The target was an exo-alpha-sialidase from Actinomycetota.

Target sequence: MTRAFVGCDLGTVEIDLDDEEVVAVVDEPLERSPPPTVDLPLVVAADAHGSTVVAVVDRRPPLVVSHDGGATWREAGAGLPRGVDVAISPDHPDLVLFATEERLHLSRDGGRFWHALAVELPGIAAVSFVA

Starting binder sequence: VEEALERLREKARRIKERYERFVDEGLAVLLFLIQSRAALKKAVREMRRGGYDEEAIREIRRRYRELVREYAEELRRARRR

Predicted starting complex, target first:
């Protein structure tokens, strides 16, 4: 049972990623750790685990992924809209959650393929695998 | 078609029951709508995998959305008291 937390207009919403359901809502903002520094233009958000870095950029496609600590990058998320945040699961680094203002998109393969989650939330601003 | 709609109807009823006792009226209705929409999207994915044609899916969607609208109104009215 894999859970994620979404900061949005409702506060912090806990989602079950396997069932794609709202589990809980609390009226508190989602707190995030400072993102890693990424030496790329137009970076909106980023997360890192080991040598994997995923960044949201303010352009299309909205994601870039590195598996060598930021030395080389490939584009990811072709067809996805402008993003606001991204998180890598600390326990399952192939599990990556990408947020737009309206939708959540999940990859189970390190950012190669993305699946839109069925839950839509208003005003998404942040995502995390850690409360 | 009728079997899929009955499963969706049961999901909508359970979601409605979950939020009937929620204190904040606006949040209760909004969460009901969010969860009900998610349930429909998941059900449509499964129907497509199971070979339902798009016309059957469209009809199930239509009937489910009418039910969701009715339940949302019931939630609003119940909380007025």
């Amino acid at each position: 049972m894999t859970r994620a937390f979404v900061g949005c207009d409702l506060g912090t919403v806990e989602i079950d990623l396997d069932d794609e359901e709202v589990v809980a809502v609390v009226d508190e903002p989602l707190e995030r750790s400072p993102p890693p520094t990424v030496d790329l233009p137009l970076v909106v958000a980023a997360d890192a685990h080991g040598s994997t870095v995923v960044a949201v950029v303010d352009r299309r496609p909205p994601l870039v992924v590195s598996h060598d600590g930021g030395a080389t990058w490939r584009e990811a998320g072709a067809g996805l809209p402008r993003g606001v945040d991204v998180a890598i699961s600390p326990d399952h680094p192939d599990l990556v959650l990408f947020a737009t203002e309206e939708r959540l998109h999940l990859s189970r393969d390190g950012g190669r393929f993305w699946h839109a989650l069925a839950v839509e939330l208003p005003g998404i601003a942040a995502v995390s695998f850690v409360a | 078609v009728e079997e899929a709609l009955e499963r969706l109807r049961e999901k909508a009823r359970r979601i409605k029951e979950r939020y009937e006792r929620f204190v904040d009226e606006g949040l209760a209705v909004l969460l009901f709508l969010i969860q009900s929409r998610a349930a429909l999207k998941k059900a449509v994915r499964e129907m497509r995998r199971g070979g339902y044609d798009e016309e059957a899916i469209r009809e199930i969607r239509r009937r489910y959305r009418e039910l969701v609208r009715e339940y949302a109104e019931e939630l609003r009215r119940a909380r007025r008291r």

All structures and outcomes here came from computational prediction, and none was measured in an experiment.

Round 1, p.Lys42Arg in the binder's second helix: predicted binding deteriorated sharply versus the starting design, which remained the incumbent, or best design so far. Lys42 had hydrogen-bonded to the backbone of target Asp19 and Glu20, formed a salt bridge with Glu21 and rested against Ala118. With arginine, the binder could not be placed reliably. The charge was unchanged, so the broader guanidinium group may have fitted this loop poorly.

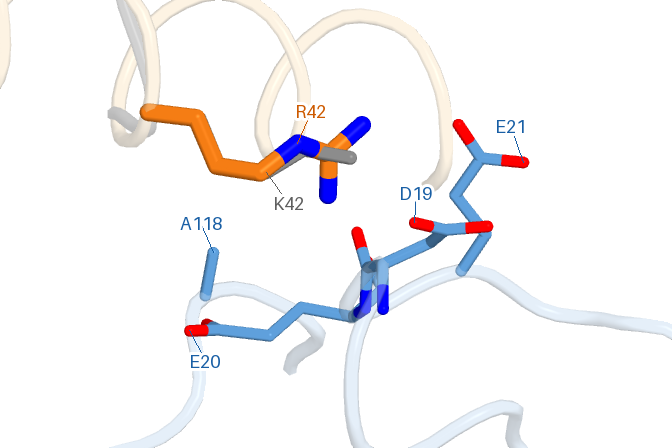
Binder p.Lys42Arg laid onto the earlier design's pose, with the old side chain in gray, the new one in orange and target Asp19, Glu20, Glu21 and Ala118 in blue. In every panel, a dashed line is a polar contact in that particular model; some don't hold up in repeat predictions, and the text doesn't count them.

Versus the incumbent, p.Lys41Arg in round 2 was predicted to bind better, and it was carried forward. Lys41, also in the second helix, had touched target Ala118 and paired with Glu120, close to the like charge of target Arg103. Arginine preserved this arrangement, added a hydrogen bond to the Ala118 backbone and lay against Glu120, although binder Lys42 lost its bond to the target's Glu20 backbone. A flat, polar end group probably suited this loop better than a small amine.

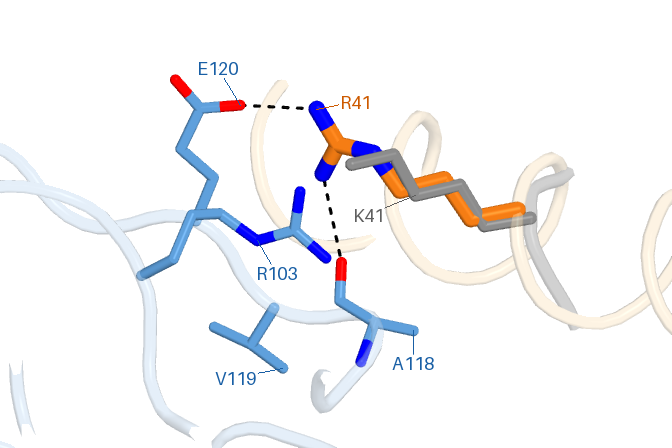
Binder p.Lys41Arg with target Arg103, Ala118, Val119 and Glu120.

When round 3 put p.Leu31Phe into the second helix, predicted affinity for the target fell steeply, and the replacement was dropped. Leu31 had made a hydrophobic contact with Val25 on a target strand, whereas the variant had no dependable binding mode. The larger, rigid ring may have been too much for the space beside that strand.

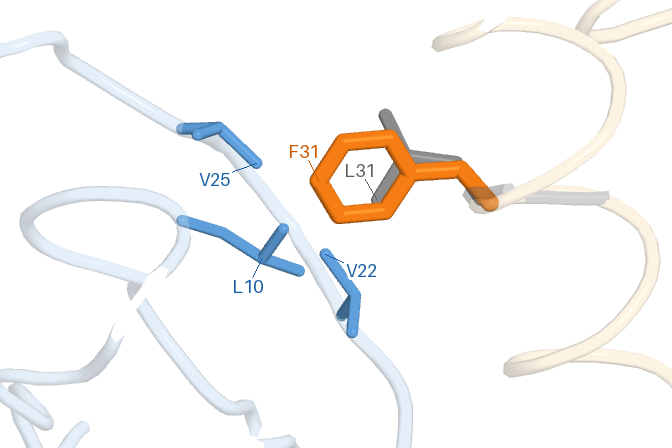
Binder p.Leu31Phe with target Leu10, Val22 and Val25.

In the p.Arg45Lys variant of round 4, modelled recognition of the target was much poorer. Arg45, further along the second helix, had formed a salt bridge with target Glu20. Lysine gave no convincing complex, suggesting that positive charge alone was insufficient and that arginine's reach or spread of hydrogen-bond donors mattered. Arg45 stayed.

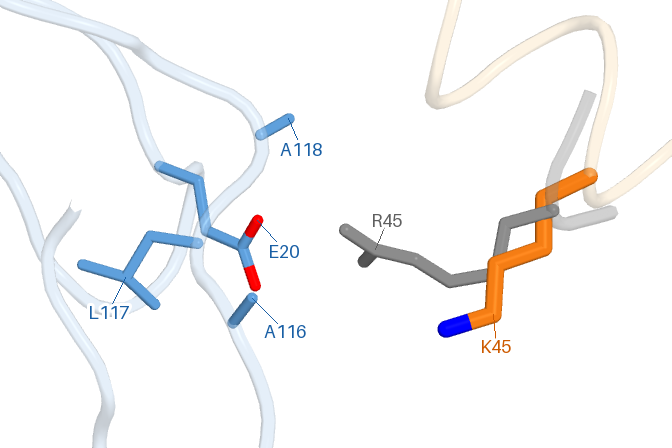
Binder p.Arg45Lys with target Glu20, Ala116, Leu117 and Ala118.

Round 5, p.Leu27Met with p.Ala38Val, both in the second helix: computed binding deteriorated greatly versus the incumbent, and neither was kept. Leu27 had only grazed target Leu10, while Ala38 had sat against target Ala118 and Val119. The variant's position on the target was uncertain. Crowding by the branched valine was plausible, but this round could not separate the two replacements.

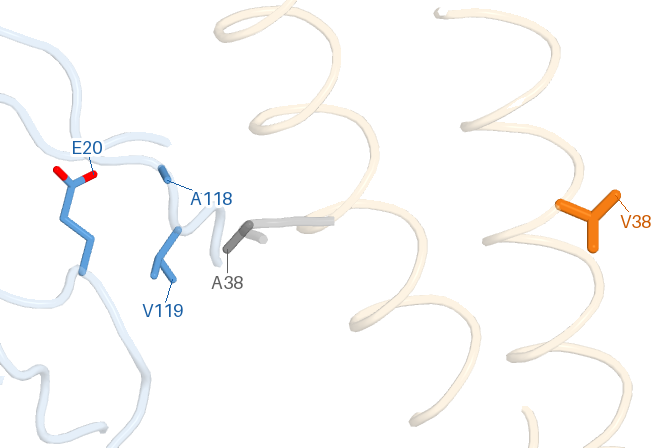
Binder p.Ala38Val laid onto the earlier design's pose, with target Glu20, Ala118 and Val119.

Compared with the incumbent, p.Ala38Pro in round 6 was predicted to bind far worse and was discarded. Alanine's fit against target Ala118 and Val119 gave way to an unresolved interface. Proline lacks the backbone amide hydrogen that a helix relies on, so it may have distorted the second helix as well as crowding the target loop.

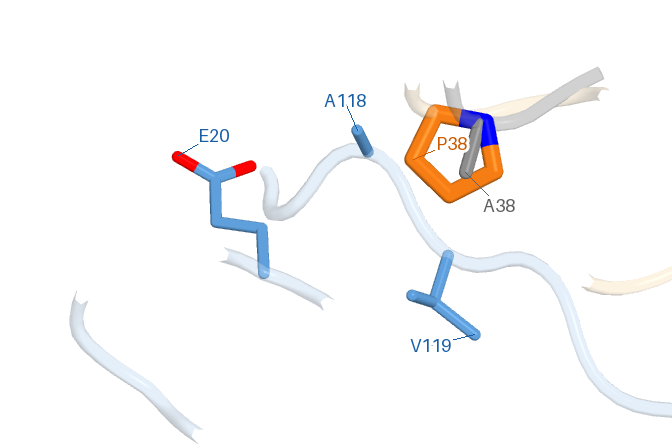
Binder p.Ala38Pro laid onto the earlier design's pose, with target Glu20, Ala118 and Val119.

With p.Arg45Val in the binder in round 7, expected affinity fell a long way, and the incumbent stood. No trustworthy bound arrangement emerged. Short, uncharged valine could not reproduce arginine's salt bridge to target Glu20, which again pointed to a need for a long, charged side chain here.

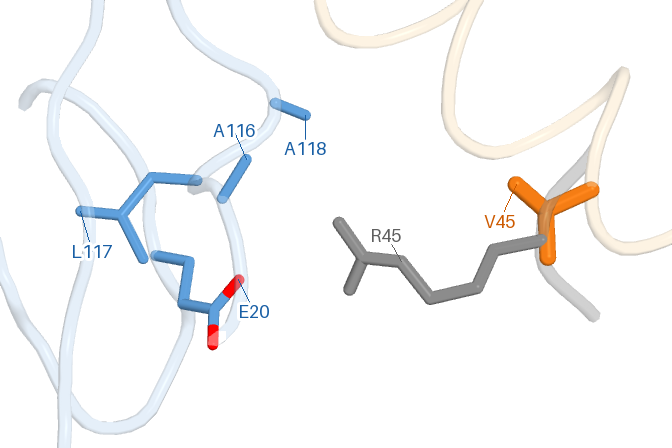
Binder p.Arg45Val with target Glu20, Ala116, Leu117 and Ala118.

In round 8's p.Arg41Leu variant, predicted recognition was far poorer, so arginine was retained. Arg41 had bonded to the backbone of target Ala118 and paired with Glu120, but the leucine variant did not settle into a clear position. A purely hydrophobic side chain was probably a poor neighbour for the acid and backbone groups of this loop.

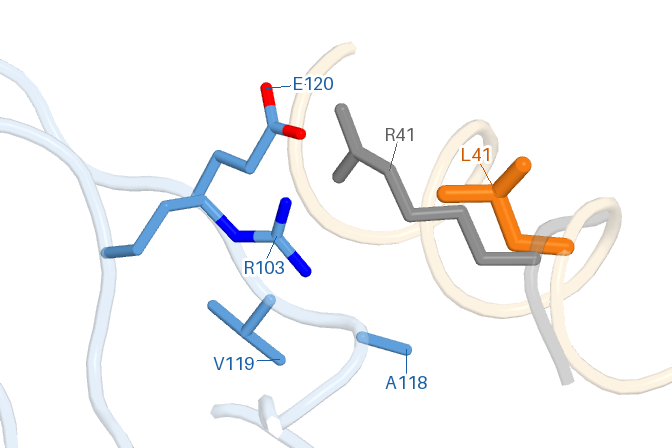
Binder p.Arg41Leu with target Arg103, Ala118, Val119 and Glu120.

Round 9, p.Lys42Arg, this time alongside Arg41: modelled binding again deteriorated severely, and the incumbent was unchanged. Lys42 had engaged the target's Asp19 backbone, Glu21 and Ala118, and arginine once more left the docking in doubt. The same result in both backgrounds strengthened the inference that this site suited lysine's compact tip.

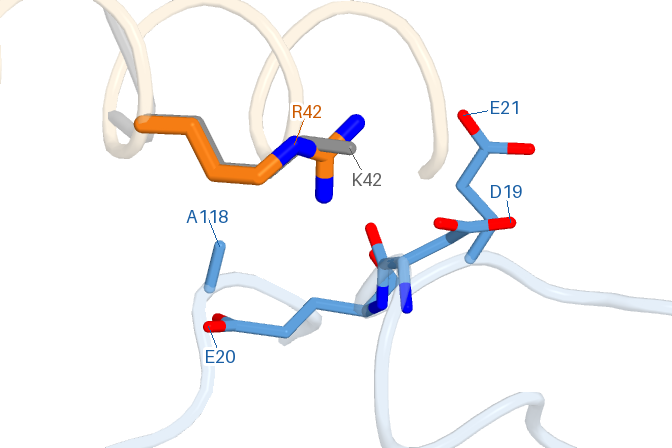
Binder p.Lys42Arg laid onto the earlier design's pose, with target Asp19, Glu20, Glu21 and Ala118.

Against the incumbent, p.Gln35Asn in round 10 was computed to bind better and was adopted. Both amides at this second-helix position touched target Val22 and hydrogen-bonded to its backbone. The differences lay elsewhere. Binder Arg18 gained a salt bridge with target Glu21, while binder Lys42 gave up its contacts with target Asp19, Glu21 and Ala118 for a hydrogen bond to the backbone of target Asp18. Asparagine, one methylene shorter, may have let the helices settle differently against the strand.

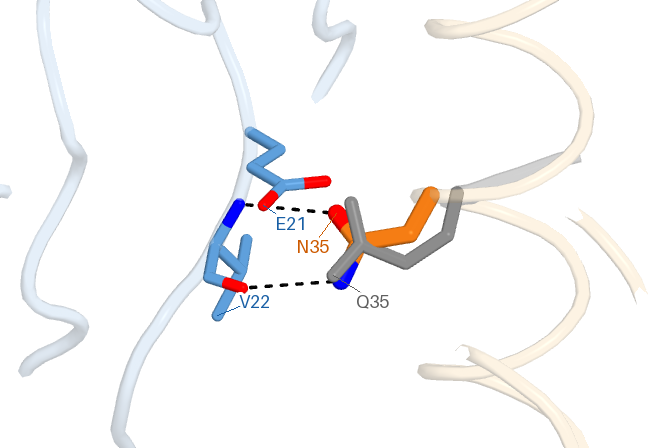
Binder p.Gln35Asn with target Glu21 and Val22.

When p.Ala38Leu entered the binder in round 11, predicted affinity dropped heavily, and alanine stayed. Its methyl group had nestled against target Ala118 and Val119, whereas leucine yielded no credible placement. The extra bulk probably held the helix away from the loop.

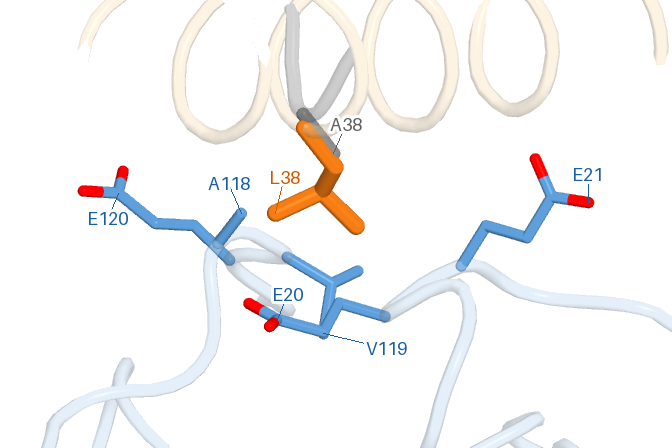
Binder p.Ala38Leu laid onto the earlier design's pose, with target Glu20, Glu21, Ala118, Val119 and Glu120.

In the p.Arg41His variant of round 12, computed recognition was about the same, and the incumbent kept its place. Histidine still touched target Ala118 but lacked arginine's hydrogen bond to that backbone and its packing and salt bridge with Glu120. Those interactions therefore seemed dispensable in this background, and the contacts did not explain why. One possibility was that histidine, unlike leucine, still offered a flat, polar group.

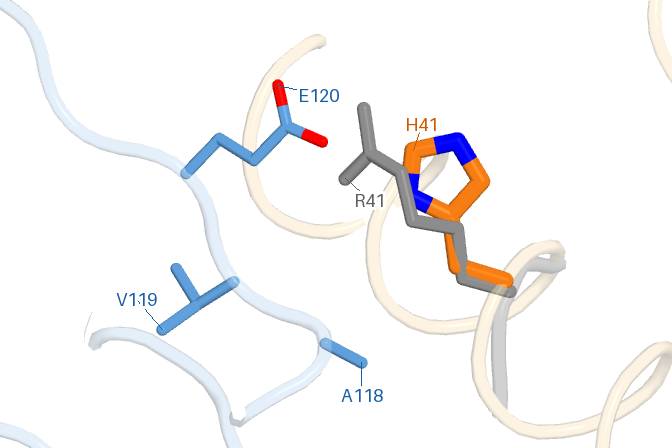
Binder p.Arg41His with target Ala118, Val119 and Glu120.

Round 13, p.Lys42Ser: predicted binding deteriorated sharply versus the incumbent, and lysine was kept. Lys42 had reached the backbone of target Asp18, while serine only brushed target Glu20 and Ala118. A salt bridge between binder Lys11 and target Glu21 also disappeared. Serine was probably too short for this acidic loop, and it brought no complementary charge.

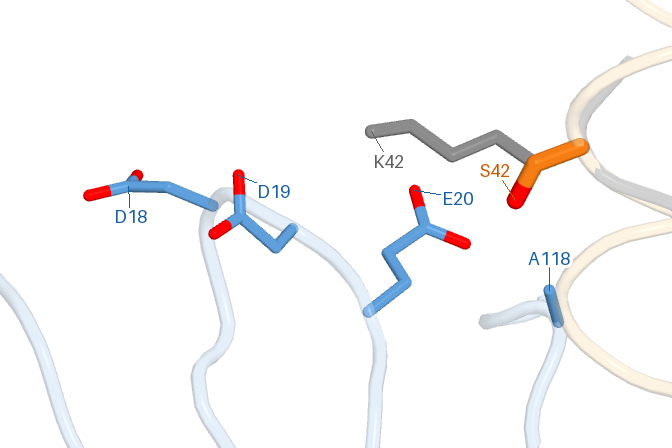
Binder p.Lys42Ser with target Asp18, Asp19, Glu20 and Ala118.

Versus the incumbent, p.Ala38Val alone in round 14 was expected to bind far worse and was set aside. No well-defined complex replaced the one in which alanine met target Ala118 and Val119. Even a modest increase in size appeared unwelcome, and valine also favors helices less than alanine does. This replacement could have accounted for round 5, though the effect of p.Leu27Met remained unknown.

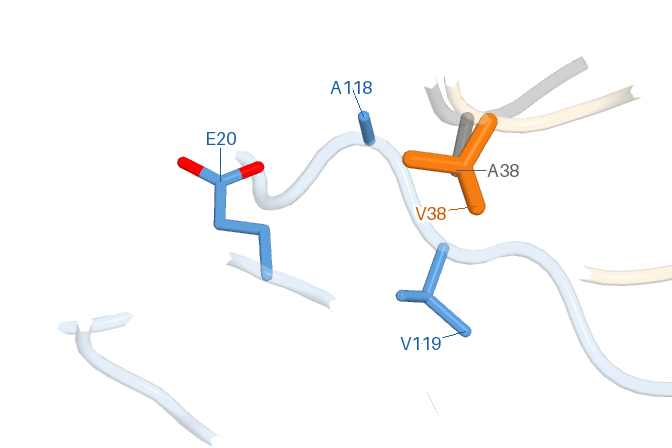
Binder p.Ala38Val with target Glu20, Ala118 and Val119.

When round 15 introduced p.Tyr19Trp into the binder's first helix, predicted affinity rose, and the variant became the incumbent. Tyrosine had scarcely reached target Val22, but tryptophan lay along Val22, Val23, Ala24 and Val25. Its broad indole ring probably covered this hydrophobic strand more fully. Nearby, binder Arg18 moved its hydrogen bond from the backbone of target Val22 to that of Val23 and also leaned on Val23. Binder Phe22 gained contact with target Val25 as binder Leu31 lost it.

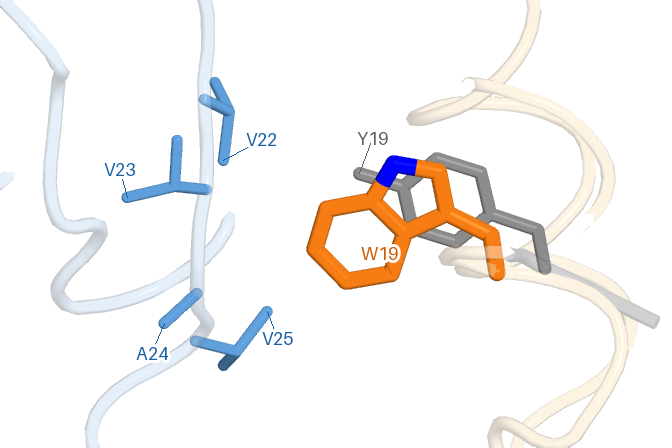
Binder p.Tyr19Trp with target Val22, Val23, Ala24 and Val25.

In the round 16 variant, with p.Arg18Lys in the first helix and p.Leu31Ile in the second, modelled recognition was better, and both were carried forward. Lys18 kept the hydrogen bond to the target's Val23 backbone but lost arginine's packing there and its salt bridge with Glu21. Ile31 touched target Val22, as leucine had. Elsewhere, binder Leu27 gained contact with target Val25, binder Lys42 met target Glu20 and Ala118, and binder Arg41 was no longer close to the positive charge of target Arg103. The gain may have come from these wider adjustments, and neither replacement could be credited alone.

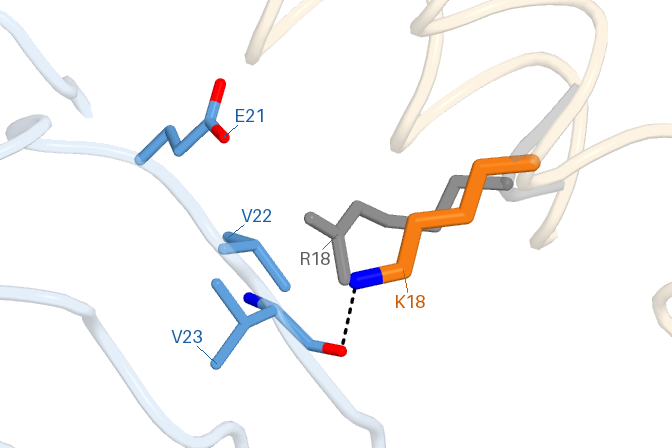
Binder p.Arg18Lys with target Glu21, Val22 and Val23.

Round 17, p.Ile34Arg in the second helix: computed binding deteriorated greatly versus the incumbent, and the replacement was rejected. Ile34 had rested against target Leu121, while the arginine variant could not be docked with any certainty. A long, charged side chain probably disrupted this hydrophobic contact.

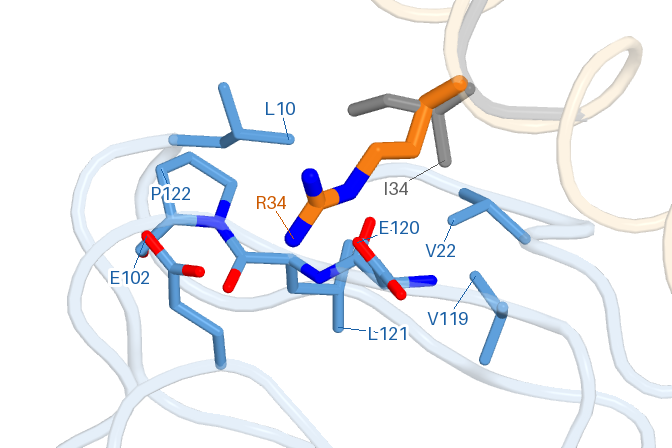
Binder p.Ile34Arg laid onto the earlier design's pose, with target Leu10, Val22, Glu102, Val119, Glu120, Leu121 and Pro122.

The best design overall came from round 16 and carried p.Arg18Lys, p.Tyr19Trp, p.Leu31Ile, p.Gln35Asn and p.Lys41Arg. It was predicted to bind far better than the starting design, and its interface was modelled with confidence.

Final binder sequence: VEEALERLREKARRIKEKWERFVDEGLAVLIFLINSRAALRKAVREMRRGGYDEEAIREIRRRYRELVREYAEELRRARRR

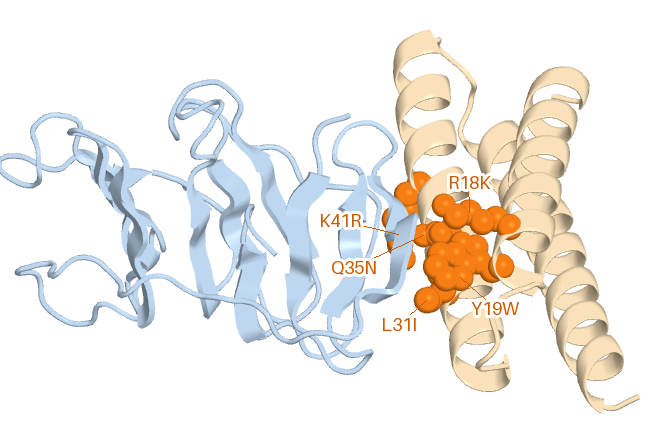
The whole final complex, with the target in pale blue, the binder in pale orange and the side chains that differ from the start as orange spheres.

Taken together, the predictions favored hydrophobic cover for the target strand from Val22 to Val25, supplied by a broad aromatic ring at binder position 19 and by binder Phe22, Leu27 and Ile31. Binder Leu27 and Ile34 extended this cover to target Leu10 and Leu121, respectively. The strand's backbone took hydrogen bonds from binder Lys18 and from position 35, where the shorter amide was preferred. Lys18 and Ile31 were supported only as a pair.

At the target's loop around Ala118, the predictions favored a small alanine at binder position 38 and a flat, polar side chain at 41, with arginine and histidine about equal. The acidic target stretch from Asp18 to Glu21 was best met by lysine at binder position 42 and arginine at 45, accompanied by a salt bridge from binder Lys11. The changes to avoid, by these predictions, were extra bulk or proline at 38, phenylalanine at 31, arginine at 34, leucine at 41, and either shortening the side chain or exchanging lysine and arginine at 42 or 45.